Biochemist: The target is the NERD domain-containing protein from Heimdallarchaeum: MEIDKVSKFILNRLKNGLTNESNLLHELNKAKLNTILMKSNMSIERFYSDVIFTEKERGSLLCNLLFHCSNPDLVLNNINWKDFEIIVSSAFDYSGYSTLHNYRIKTENKSNIEIDVIAFKFPFLFLIDCKYHKKSPPSYYSKAAVLQKKRLDYLIEVFPEIYSDLITRLGLPVRNVVKLIALVVSWKNVPIKISDGVPIVPLFKLSSFLKEIDEFEDEIYKFSFSISYSTSAIS

The starting minibinder is: MARFVLEVEFNSDDRVRRRFARDQQELQRELDEEVGGLDEEAAFALALRYLKRLIRAWRRLRDEADRRRRRRRR

Structure prediction before any mutation:
Amino acid sequence: MEIDKVSKFILNRLKNGLTNESNLLHELNKAKLNTILMKSNMSIERFYSDVIFTEKERGSLLCNLLFHCSNPDLVLNNINWKDFEIIVSSAFDYSGYSTLHNYRIKTENKSNIEIDVIAFKFPFLFLIDCKYHKKSPPSYYSKAAVLQKKRLDYLIEVFPEIYSDLITRLGLPVRNVVKLIALVVSWKNVPIKISDGVPIVPLFKLSSFLKEIDEFEDEIYKFSFSISYSTSAIS
Amino acid sequence: MARFVLEVEFNSDDRVRRRFARDQQELQRELDEEVGGLDEEAAFALALRYLKRLIRAWRRLRDEADRRRRRRRR
């Protein structure tokens, strides 16, 4: 099965900013291309420029391509694992989350823990592990869940040291609740599963999971805290 | 009189929850006593230091749970 022409056109453009397929424009499904560009907040002039796209622009285009193309698996064969991470970051951004890609936990101690994507939308702070592989045994995802839970536990342990940084960079609230949750986002489109309290959610079901998280919340391993202002009615 | 209230919650069984609740209540009392005379910004900074102590209490309970799981895996 061949990759569709709009997908090929966009992927070729993403390769180091080259626009060497201008004569193919008359063969393209212009409605599909225009839909992807519009959803990515990209003008046609910007798309045809020879400027190298930013990480955010690349992530937006790839994310919208995957959601609108004929065969997303063939598109996936033309991207790498770092692209999948920025696609996941863009999917969170479209759900209204502030995101950081490849967040490195820095403390007084030596830091060697990186989080693929960290995303915040009141009250949820997600630590996301991105699993790119199309074919994996079920134990692969349960192992990823265990490791992501350990990363969450470490972030909780050092949270007071990094809280001000997260306020600045992600907009975490001061004096309100924050719920810290580990998450695995997979390419493989399987039913949502909770392993050891960690949700494993395929990319194409991520938006619905985030909208319906209250239905899963009791099953999810989480650490919640608040530091709230209180006025005593009793003097 | 304004004060900051610390609330921490995590998934646990009833025994662990009750033990943690006692630690949280005691730390809240200590915070309330120490906050006197501080402005709001300083009081919030103090509350963050007490959050660190609550996280240490949570870590101890987590480590106990991990040891119990290792004993049962045989």

Structural biologist: Every structure and outcome here is a computed prediction, unconfirmed by experiment.

Biochemist: Does the binder edit E7T help or hurt?

Structural biologist: Neither, by prediction, so the starting design remains our reference. E7, on the binder's strand, hydrogen-bonds to target S226 through both backbone and side chain. Threonine keeps only the backbone bond, which suggests the other is dispensable.

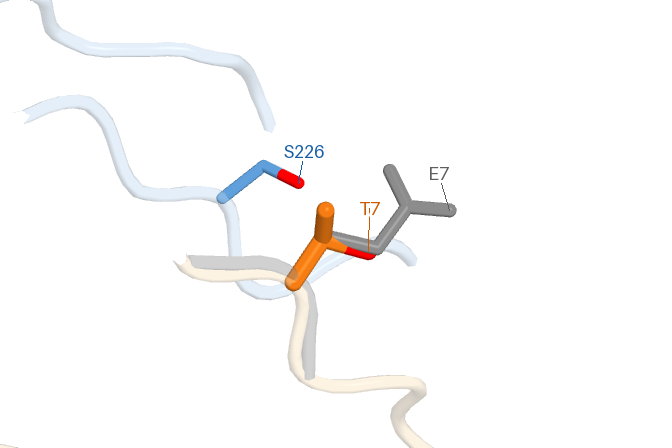
E7T beside target S226, with the old side chain gray, the new one orange and the target blue. Only one of the repeated predictions is pictured each time, with dashes for its possible hydrogen bonds; the description keeps to bonds found in a majority of the models.

Biochemist: Say whether F44E/I55M/R62H raises binding.

Structural biologist: It doesn't; predicted binding falls sharply. On the reference's second helix, F44 rests against target V174, R175 and I227, I55 meets I156, E157 and P160, and R62 forms salt bridges with D153 and E157. The variant cannot be placed reliably. Putting charge on a largely nonpolar patch and removing a charge partner could both hurt, but no edit is isolated.

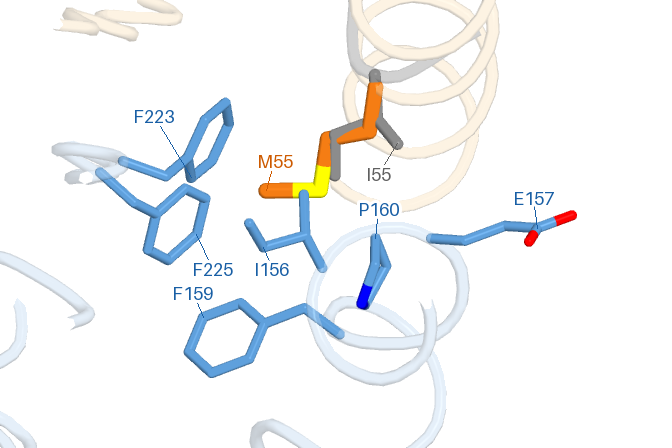
I55M with target I156, E157, P160 and F225.

Biochemist: Should we consider L51I a downgrade from the reference?

Structural biologist: Yes, a predicted downgrade. L51, on the second helix, lies against target F225. Isoleucine keeps that contact and adds I227, so the contacts don't explain the loss. Its branching near the backbone may suit the helix less well.

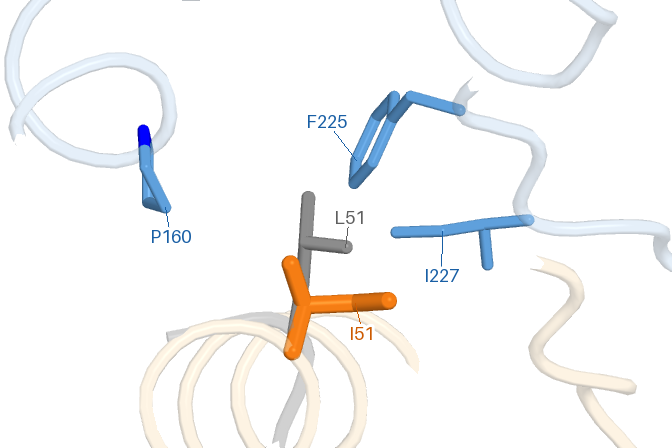
L51I with target P160, F225 and I227.

Biochemist: Is R3F/F4L/L48A an upgrade or a downgrade?

Structural biologist: A large downgrade, as modelled. In the binder's opening loop, position 3 loses its backbone bond to target S230. F4 spans target R175, I227, S228 and Y229, whereas leucine reaches only Y229. On the second helix, alanine gives up L48's contacts with target Y163 and I227. Thinner hydrophobic packing is a plausible cause, despite new contacts from binder M1 and A43.

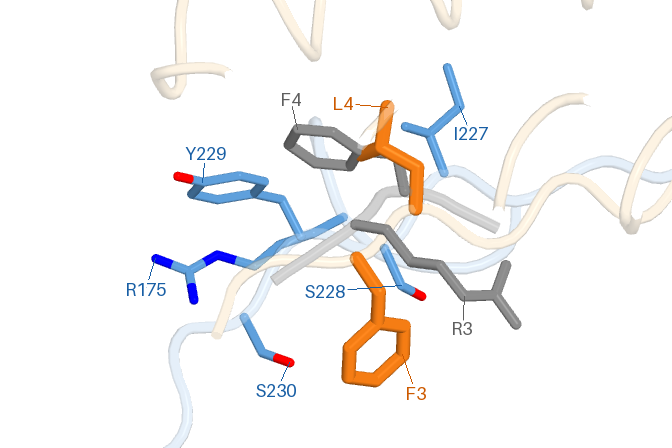
F4L and R3F with target R175 and I227 through S230.

Biochemist: Tell me whether V5K/L51I/I55K affects binding.

Structural biologist: It seems to: predicted binding weakens greatly, and no dependable binding arrangement emerges. In the reference, V5 pairs with the backbone of target S228, L51 touches F225, and I55 covers I156, E157 and P160. L51I already hurts alone, and burying lysine at 55 may add to the cost.

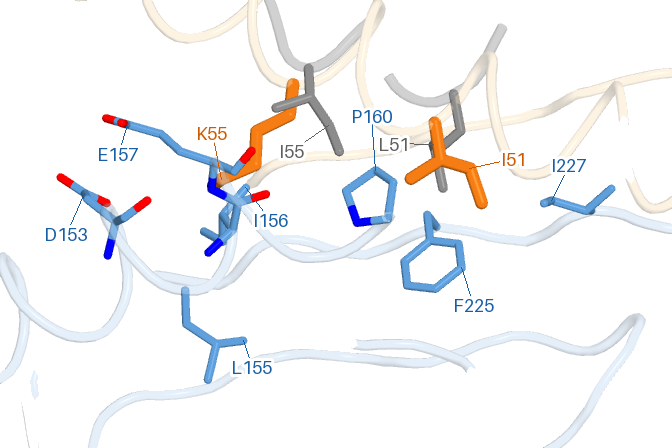
I55K and L51I, laid onto the earlier design's pose, with target I156, E157, P160 and F225.

Biochemist: Give me a call on R3S/L6F/W58V: keep, cut, or indifferent?

Structural biologist: Cut; computed binding is far worse, and the binder's placement becomes uncertain. In the reference, R3 bonds to target S230, strand residue L6 touches I227, and helix residue W58 lies against D153, I156 and F223. Phenylalanine might crowd the strand and valine might lack reach, but their effects can't be separated.

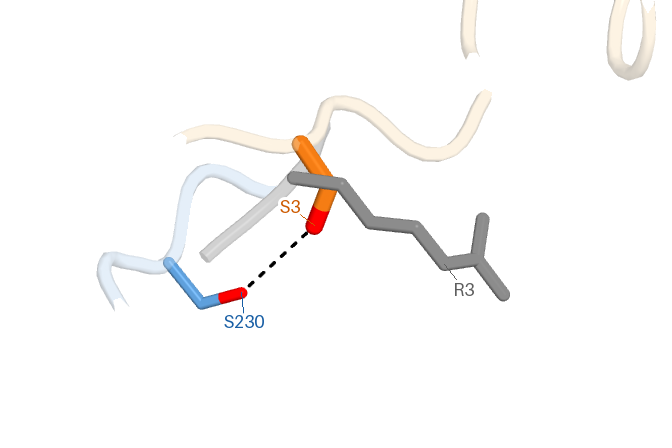
R3S beside target S230.

Biochemist: Does N11T help or hurt?

Structural biologist: It helps in the prediction, and this variant becomes the reference. N11, just past the binder's strand, hydrogen-bonds to the backbone of target I220 and K222. Threonine retains those bonds, adds a backbone-to-backbone bond with K222 and nestles against Y221. Its preference for extended conformations may prolong the strand pairing.

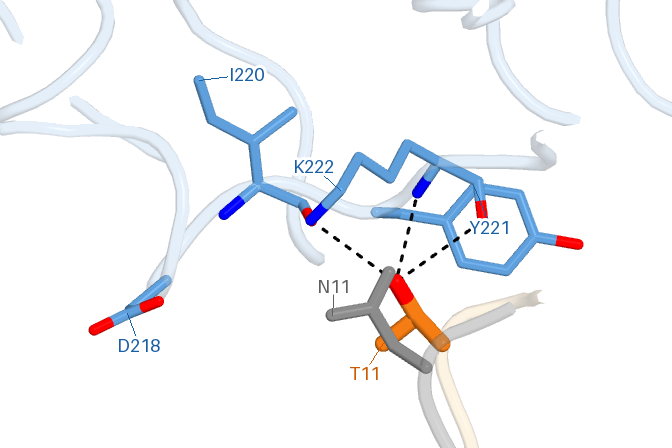
N11T with target D218, I220, Y221 and K222.

Biochemist: Say whether E9D raises binding.

Structural biologist: It doesn't; it lowers predicted binding. Both residues pair with the backbone of target S224, so nothing local explains it. Elsewhere, binder A2, F4 and L6 lose contacts with target Y229, S228 and I227, respectively, while E40 and F44 gain others. Aspartate is a poorer strand former and may loosen this segment.

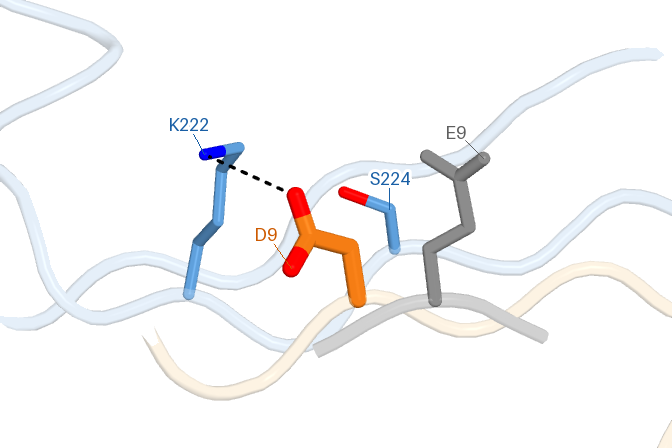
E9D with target K222 and S224.

Biochemist: Would L51Q count as a downgrade from the reference?

Structural biologist: Yes, a large predicted one. Glutamine still touches target F225, reaches I227 and hydrogen-bonds to the S226 backbone. However, binder L6 loses target I227, and E7 loses its side-chain bond to S226. The new bond probably doesn't repay burying a polar amide among hydrophobic neighbors.

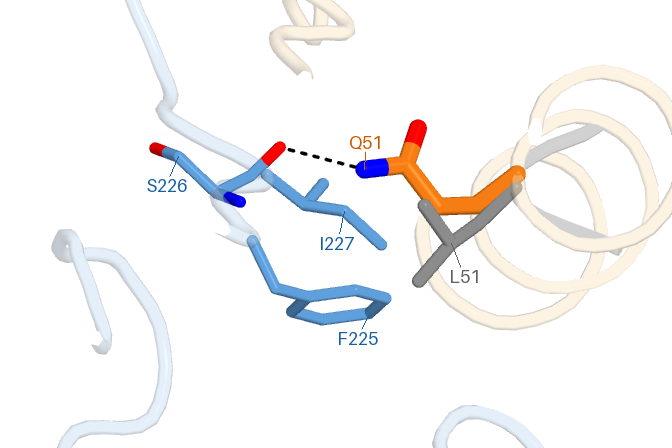
L51Q with target F225, S226 and I227.

Biochemist: For binding, is R3K an upgrade or a downgrade?

Structural biologist: Neither; it is modelled as a sideways move, so R3 stays. Lysine preserves both the positive charge and the backbone bond to target S230.

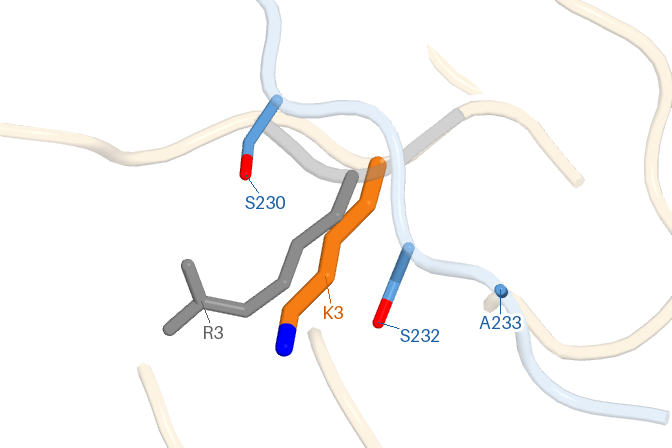
R3K with target S230, S232 and A233.

Biochemist: Tell me whether M1H affects binding.

Structural biologist: It appears to: computed binding weakens. The binder's first residue leaves target S235 and only grazes S228 through S230. The binder shifts, with R3 pairing to target S228 instead of S230, and F4 losing S228 and Y229. That looks like a slip in strand register, though why histidine would prompt it is unclear.

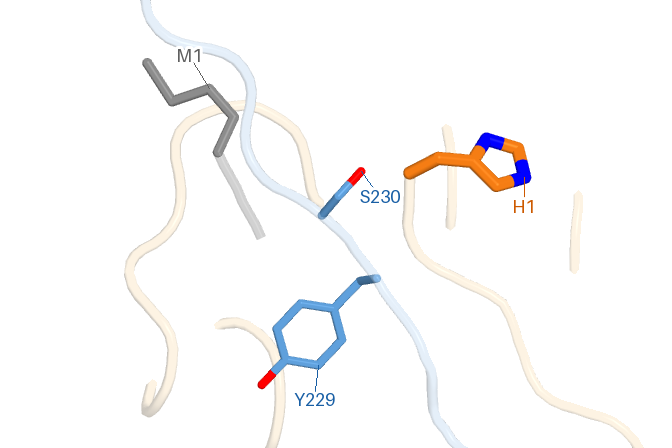
M1H with target Y229 and S230, the old binder laid onto the new pose.

Biochemist: Keep, cut, or indifferent on F4L/V5T/F10R?

Structural biologist: Cut; predicted binding worsens greatly. Binder position 4 keeps target I227 but loses S228 and Y229. Position 5 moves its backbone pairing from target S228 to S226, and position 10 trades aromatic packing against F223 for a salt bridge with D218. The strand slides by two residues, perhaps because the phenylalanines help hold it in register.

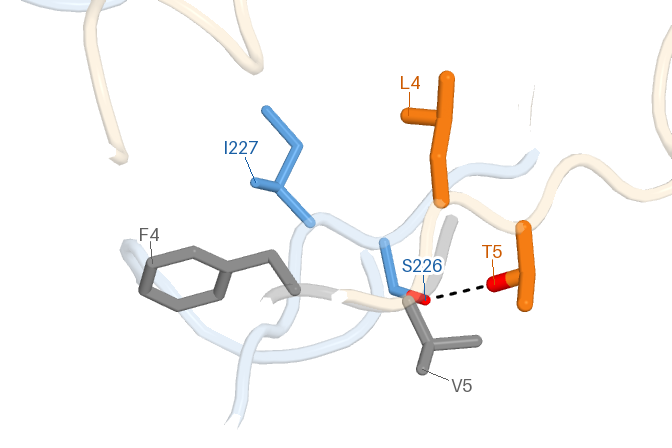
F4L and V5T with target S226 and I227, the old binder laid onto the new pose.

Biochemist: Does R3I help or hurt?

Structural biologist: Neither, as computed, and the reference stands. The backbone bond to target S230 survives. Binder M1 gains a backbone bond to target S232, while F4, E7 and L48 shed some contact. With lysine and isoleucine both tolerated, position 3 seems to work mainly through its backbone.

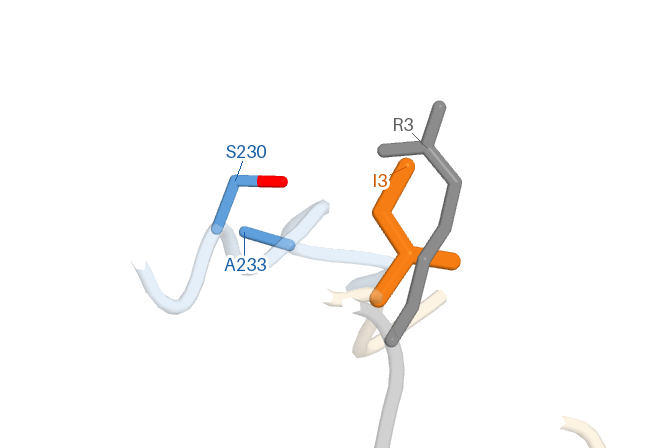
R3I with target S230 and A233.

Biochemist: Say whether A2P/E7T/W58R raises binding.

Structural biologist: It does in the prediction, and all three edits join the reference. Arginine at 58 keeps tryptophan's packing against target I156 and F223, while adding salt bridges to D153 and E157 and a hydrogen bond to Y221. Its long stem and charged tip seem suited to a nonpolar patch with an acidic rim.

Proline gives up A2's contact with target Y229, which binder E40 and A43 now engage, and T7 keeps the backbone bond to S226. W58R is a tempting explanation, since E7T alone looks neutral, but no variant isolates it.

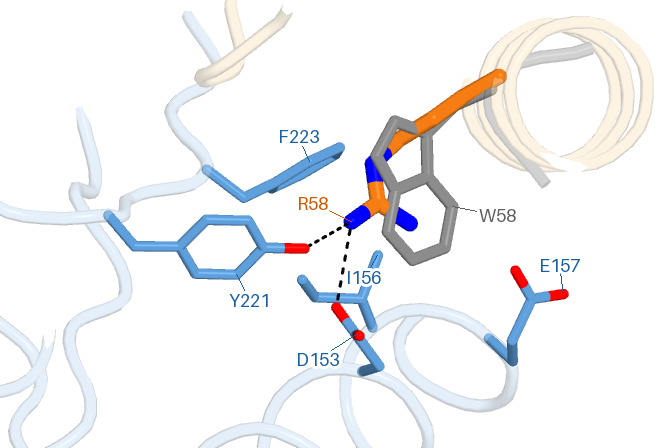
W58R with target D153, I156, E157, Y221 and F223.

Biochemist: Should F4W/L27I/L51M be considered a downgrade?

Structural biologist: Yes, a modelled downgrade. Tryptophan extends position 4 from target Y229 to I227 and S228, and methionine at 51 adds I227 to F225. Position 27, on the binder's first helix, has no consistent target contact either way. Binder E40 loses its hydrogen bond to target Y229, A43 loses Y229 too, and F44 trades I167 for I227. The larger ring may displace its neighbors, though either other edit could contribute.

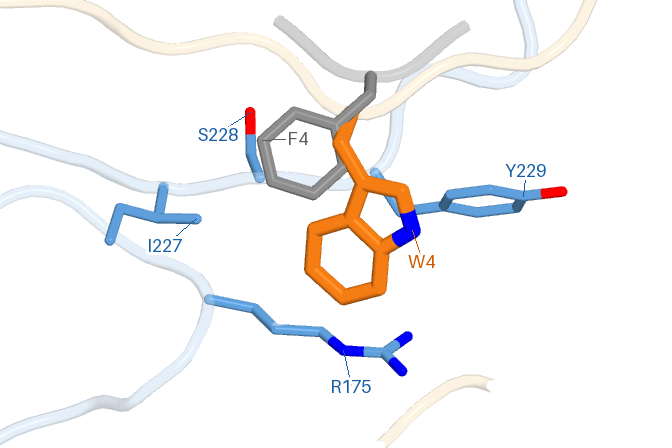
F4W with target R175, I227, S228 and Y229.

Biochemist: Which design comes out best overall?

Structural biologist: The one carrying A2P/E7T/N11T/W58R, which has a confidently modelled interface and is predicted to bind better than the start: MPRFVLTVEFTSDDRVRRRFARDQQELQRELDEEVGGLDEEAAFALALRYLKRLIRARRRLRDEADRRRRRRRR

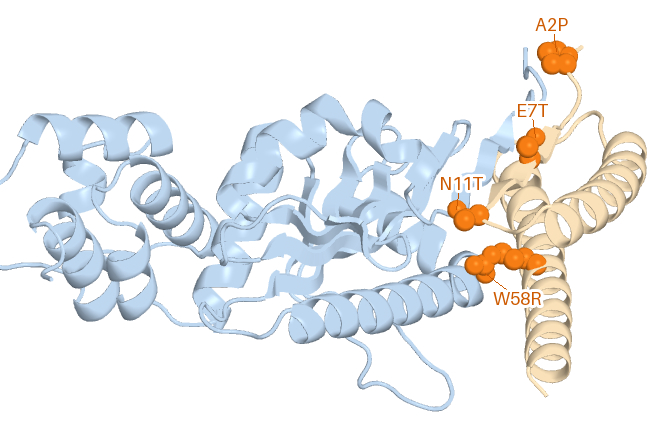
The final complex, with the target pale blue, the binder pale orange and side chains that differ from the start as orange spheres.

Biochemist: What does this target want from a binder?

Structural biologist: The predictions favor a strand held in register, with binder positions 5, 7, 9 and 11 pairing with the backbones of target S228, S226, S224 and K222. They prefer threonine to asparagine at 11 and glutamate to aspartate at 9, while 3 and 7 allow some variation. Hydrophobic F4, L6, V8 and F10 cover target Y229, I227 and F223.

Alongside, they favor a helix with nonpolar F44, L48, L51 and I55 facing target I167, Y163, F225 and I156, followed by arginines at 58, 59 and 62 against acidic D153 and E157. Leucine fares best of the residues tried at 51.

They disfavor glutamine at 51, histidine at 1, and combinations that shrink the central hydrophobic side chains, put charge among them or slide the strand. Extra contacts at an edited position don't ensure better predicted binding, especially when its neighbors lose theirs.